The target, an ACT domain-containing protein from Paenibacillus: MRTHVLSILLERRPQALQRVTGLLSRGNVDVERWVLGMGDEKDEWQVVLAIRADNTGLNWLIQRLDRQLEVTTVTCCDWKDPEIREWVSRVTGLPCERED

The starting design, a 94-residue minibinder: SEKLRKLLERLREILEELKEEFEESDDPDEGVQVIVDANEEMQNTVAEIKEVIEESDDEEENEEVKKIAIEIIEEFQRDILHFLLLINKRSRSQ

Here is the predicted structure of the unmutated complex.
Amino acid sequence: MRTHVLSILLERRPQALQRVTGLLSRGNVDVERWVLGMGDEKDEWQVVLAIRADNTGLNWLIQRLDRQLEVTTVTCCDWKDPEIREWVSRVTGLPCERED
Amino acid sequence: SEKLRKLLERLREILEELKEEFEESDDPDEGVQVIVDANEEMQNTVAEIKEVIEESDDEEENEEVKKIAIEIIEEFQRDILHFLLLINKRSRSQ
């Protein structure tokens, strides 16, 4: 099992959040970190997750997220990625200095 | 600064109101809406804190405010995830 970072863009609808968290609840994944923020568009949210999963659990989750009509994009990234750190800082409004 | 203290108090208030309103909700759709509304208010308040910090020369106060705000925001994000997972669990426990 390894730590993976997912960036999920989804429609700004309450049911979309329920579908994403439902898949997290059903998957063989441990959610270590969660950030819900606004996406680049006013009608989108962005969720950034840090999860522990093996490749089977990760691939299952990504495939199921991609099938959701309300999910626009799923990207596998790295929490140490400067772009992800900057996004978290923008969403929270504060520097992301405590990671790691 | 009194403005930064009031904004930090607003962050704590939003978090506590979330907990109370979620506990009072029985309908899953209402519970999710409570979370969504609280998250938006949290982000708006954080944006105000950022603006005040950018205009302030008091680095020591700014760092302390950032530290406190981060702690509240982290608790908030953990709580909304926990609440969203609870909604899903109750929907499946029928």

The site spans a target helix carrying L17, T21 and S25, strands carrying R33 to G37 and W45, and a patch around T92 and L94. The binder meets it with helices 2 and 3. All structures and binding effects here are predicted by computation, not measured. Each mutant is made from the template, the best binder so far.

The first mutant changes V to M at position 36, V to F at 46, L to I at 81 and L to S at 84. The valines touch target W45 and T92 respectively, and both leucines touch target W34. The result is a large predicted loss. No reliable bound structure emerges, so contacts cannot identify the cause.

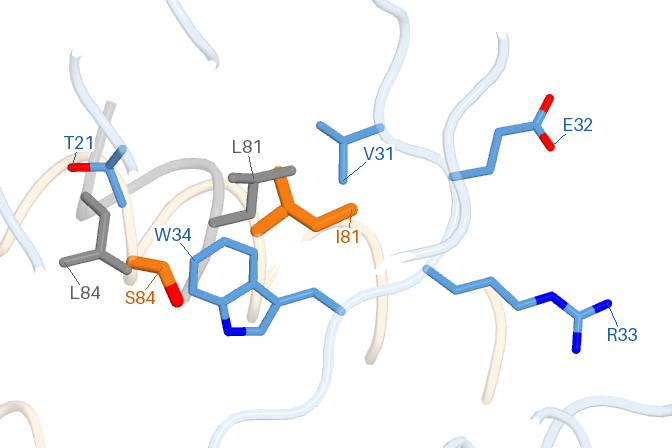
Binder L to I at 81 and L to S at 84 near target T21 and W34, with old side chains gray, new ones orange and target residues blue. Here and below, any dashes link polar atoms that lie close in one sampled model; the text goes by what most predictions agree on, which may be fewer bonds.

Next come V to A at position 36, K to E at 50, E to Y at 74 and Q to E at 77. In order, the old residues touch target W45, graze G93, form a salt bridge with R33 and hydrogen-bond to the L36 backbone. The calculation strongly disfavors this mutant. Binder E77 takes over the salt bridge but loses the backbone bond, and contacts with target T92 and L94 lapse. Losing glutamine's hydrogen-bond donor may contribute.

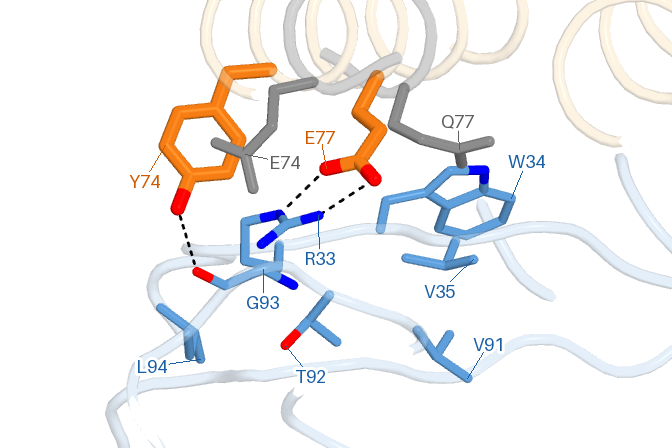
Binder Q to E at 77 and E to Y at 74, near target R33 and W34.

N to H at position 39 replaces a helix 2 residue that lies against target L36 and hydrogen-bonds to its backbone. This is expected to help, and H39 enters the template. Histidine keeps the bond and also reaches target G37, while binder Q77 gains contact with target L36. The ring probably adds packing without sacrificing the polar interaction.

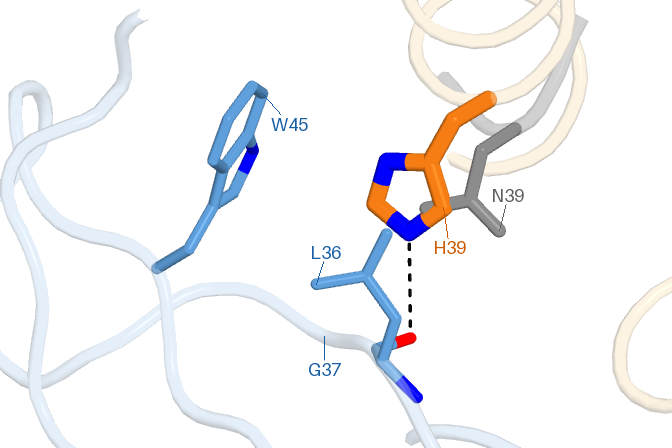
Binder N to H at 39, beside target L36, G37 and W45.

On helix 3, a mutant combines A to Y at position 69, I to T at 73, L to K at 84 and N to Q at 88. The first two originals meet target L94 (lightly) and T92. The leucine covers target L17, T21 and W34, and the asparagine hydrogen-bonds to T21. By the model, binding is far less likely, with no dependable complex. A charge facing that largely nonpolar surface is one plausible cause.

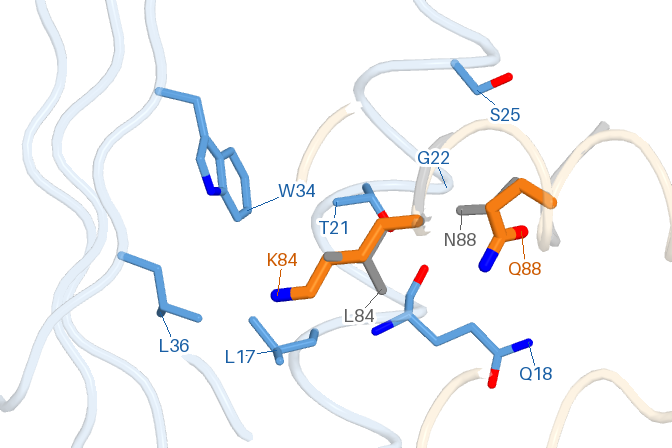
Binder L to K at 84 and N to Q at 88, overlaid on the template's pose near target T21 and W34.

Another mutant has V to D at position 36, E to I at 40, K to S at 66 and L to F at 85. The old target partners are, respectively, P14 and W45; R12; L94; and T21 and S25. Predicted binding is about the same, and the template stays. Binder D36 takes over the salt bridge to target R12, possibly offsetting the removal of binder E40, and the phenylalanine reaches target L24.

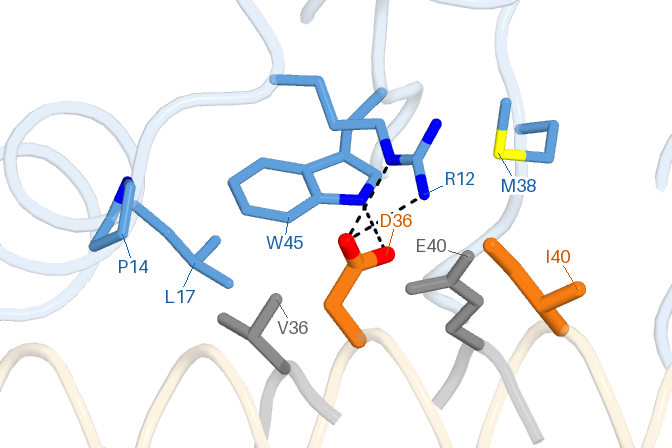
Binder V to D at 36 and E to I at 40, near target R12 and W45.

I to F at position 70 alters a residue with no consistent target contact in this template. The calculation is indifferent, so it is not kept. The ring meets target L94 while binder K66 loses that contact, perhaps an even trade.

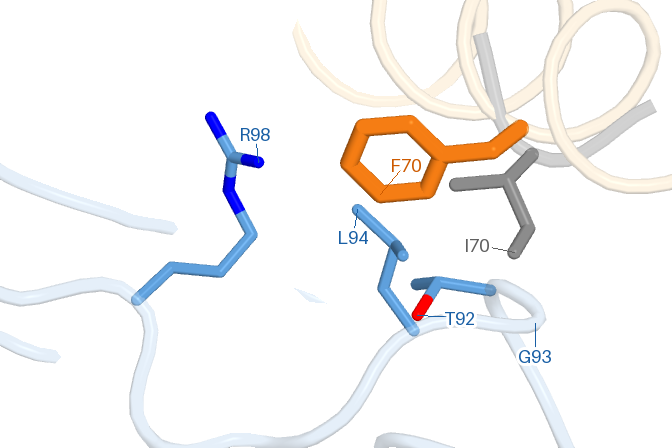
Binder I to F at 70, near target T92 and L94.

Q to N at position 33 and I to V at 49, which graze target P14 and L94, accompany H to Y at 39 and L to V at 84, which engage the target's L36 backbone and its L17, T21 and W34 surface. The set is expected to hurt greatly. Tyrosine bonds to the target M38 backbone instead, and binder V84 reaches only target T21. Either the shifted bond or the reduced packing could matter.

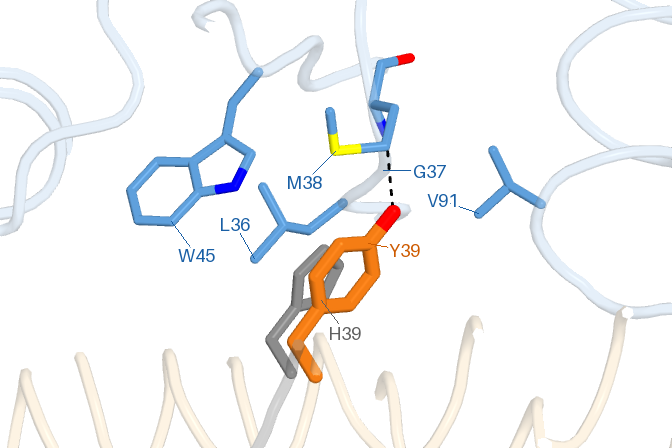
Binder H to Y at 39, beside target L36, G37 and M38.

The next mutant makes E to D at position 40, L to F at 84, L to R at 85 and S to E at 91. Beforehand, the glutamate pairs with target R12, both leucines touch T21, and the serine skims Q18. A predicted loss follows. The salt bridge survives and binder E91 hydrogen-bonds to target Q18, but the phenylalanine misses target W34 and the arginine makes little contact. Poorer nonpolar packing may outweigh the new bond.

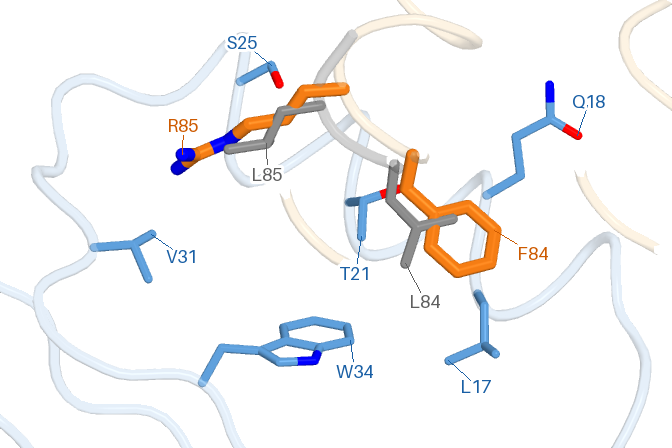
Binder L to F at 84 and L to R at 85, near target T21, S25 and W34.

I to V at position 73 shortens a side chain resting on target T92. The prediction hardly moves, and the template is unchanged. Valine only brushes that threonine, suggesting the extra methyl group matters little.

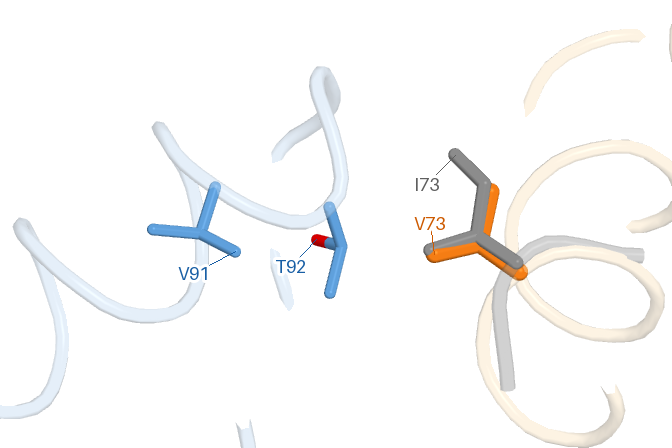
Binder I to V at 73, near target V91 and T92.

Q to M at position 43 and K to E at 66 now join I to F at 70 and I to V at 73. The glutamine grazes target M38, the lysine touches L94, and of the isoleucines only 73 has a steady partner, target T92. The calculation favors this mutant, and all four substitutions enter the template. Methionine meets target V91, glutamate P95, phenylalanine T92 and L94, and valine T92. Broader coverage of this patch may explain the gain. Since the substitutions at 70 and 73 are each neutral alone, it likely involves 43, 66 or the combination.

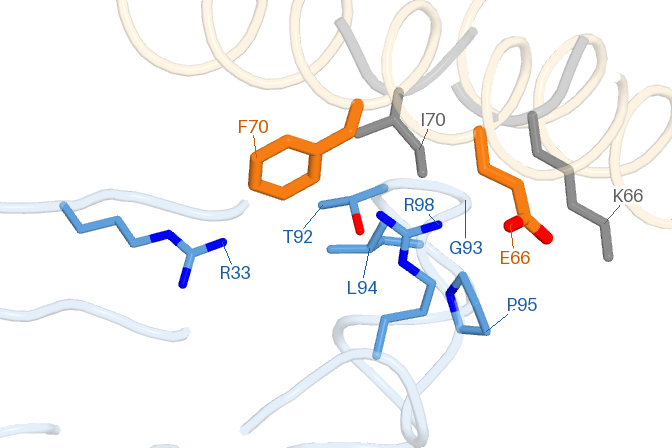
Binder K to E at 66 and I to F at 70, near target T92, L94 and P95.

K to F at position 50 replaces a lysine lying against target G93. The model rates this mutant less likely to bind. Phenylalanine touches the same glycine, while binder Q77 loses packing against target W34. These contacts offer no clear explanation.

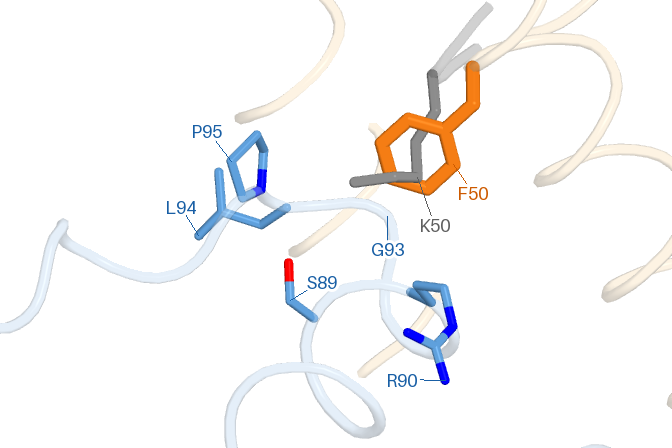
Binder K to F at 50, near target R90 and G93.

K to R at position 3 falls on helix 1, away from the target. No change in binding is predicted, and lysine stays. Arginine keeps the charge and likewise finds no partner.

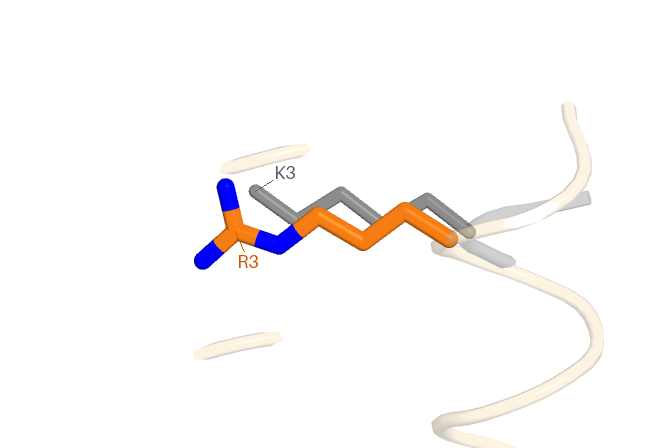
Binder K to R at 3, with no target residue close enough to draw.

A further mutant carries E to I at position 66, I to L at 80, N to L at 88 and R to F at 92. The originals respectively touch target P95, touch L36, hydrogen-bond to T21 and touch R26. This is expected to hurt. The first two positions keep their partners, but binder L88 offers only packing and F92 has no steady contact. Removing polar groups from this end of helix 3 may be responsible.

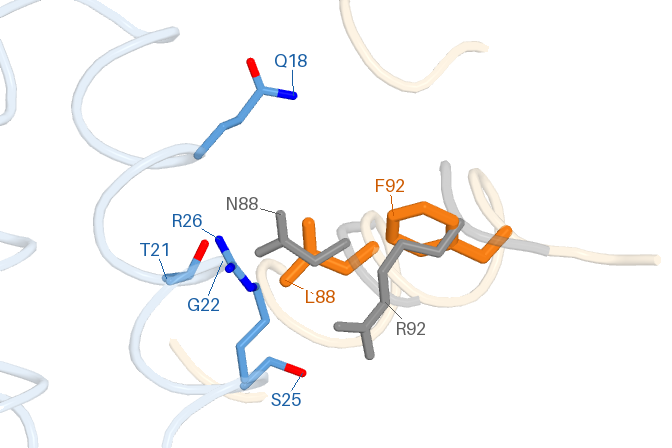
Binder N to L at 88 and R to F at 92, near target T21 and R26.

K to E at position 50, E to L at 74, I to H at 80 and L to F at 81 replace the partners of target G93, R33, L36, and V31 with W34, respectively. The predicted loss is large, and the binder cannot be placed reliably. Removing a salt bridge while reshaping nonpolar contacts could explain it.

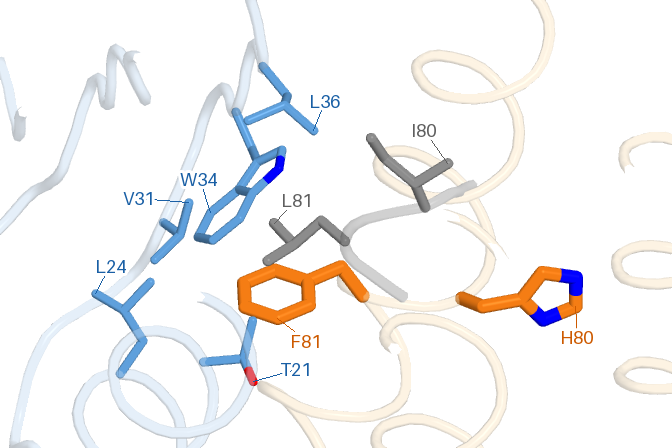
Binder L to F at 81 and I to H at 80, near target V31, W34 and L36.

H to F at position 39 swaps the ring that touches target G37 and bonds to the L36 backbone. The calculation disfavors it. Phenylalanine keeps the packing and adds target W45, but cannot make the hydrogen bond, which suggests that bond is worth more than extra nonpolar contact.

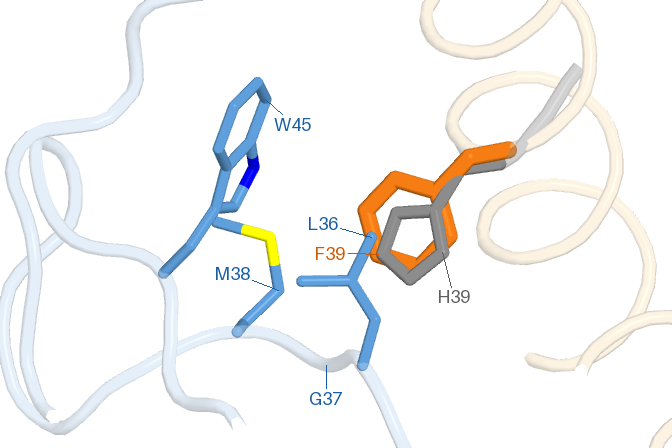
Binder H to F at 39, beside target L36, G37 and W45.

P to I at position 28 comes with F to Q at 70, V to S at 73 and Q to Y at 77. The proline skims target Q18, the phenylalanine and valine cover T92, and the glutamine hydrogen-bonds to W34 and the L36 backbone. Binding is far less likely, by the model, and no trustworthy arrangement is found. Losing both the amide and the nonpolar cover is a possible reason.

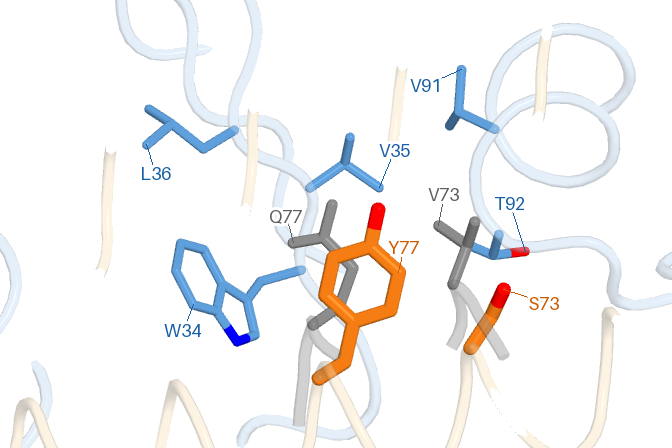
Binder Q to Y at 77 and V to S at 73, near target W34, L36 and T92.

The best design overall, a large predicted gain over the start, carries H39, M43, E66, F70 and V73: SEKLRKLLERLREILEELKEEFEESDDPDEGVQVIVDAHEEMMNTVAEIKEVIEESDDEEENEEVEKIAFEIVEEFQRDILHFLLLINKRSRSQ

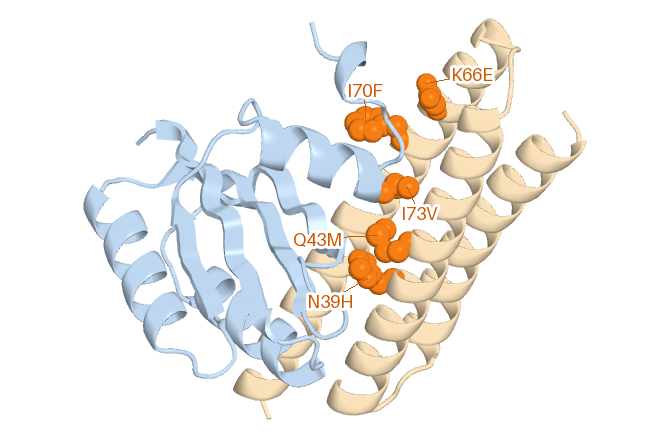
The final complex, with the target pale blue, the binder pale orange and side chains that differ from the start as orange spheres.

The predictions favor a binder that hydrogen-bonds to the target L36 backbone through histidine at 39 and glutamine at 77. The evidence is clearest at 39, where single substitutions isolate the effect. Around these bonds, they favor aliphatic binder residues I80, L81 and L84 against the target strand and helix, and nonpolar M43, F70 and V73 over target V91, T92 and L94, with binder E66 beside target P95. Acidic binder E40, E63 and E74 pair with target R12, R98 and R33, and the amide of binder N88 bonds to target T21.

The calculation disfavors phenylalanine at binder position 39 or 50. Every mutant replacing binder E74, Q77, I80, L81, L84 or N88 also shows a predicted loss, so these are best retained, although none is tested alone.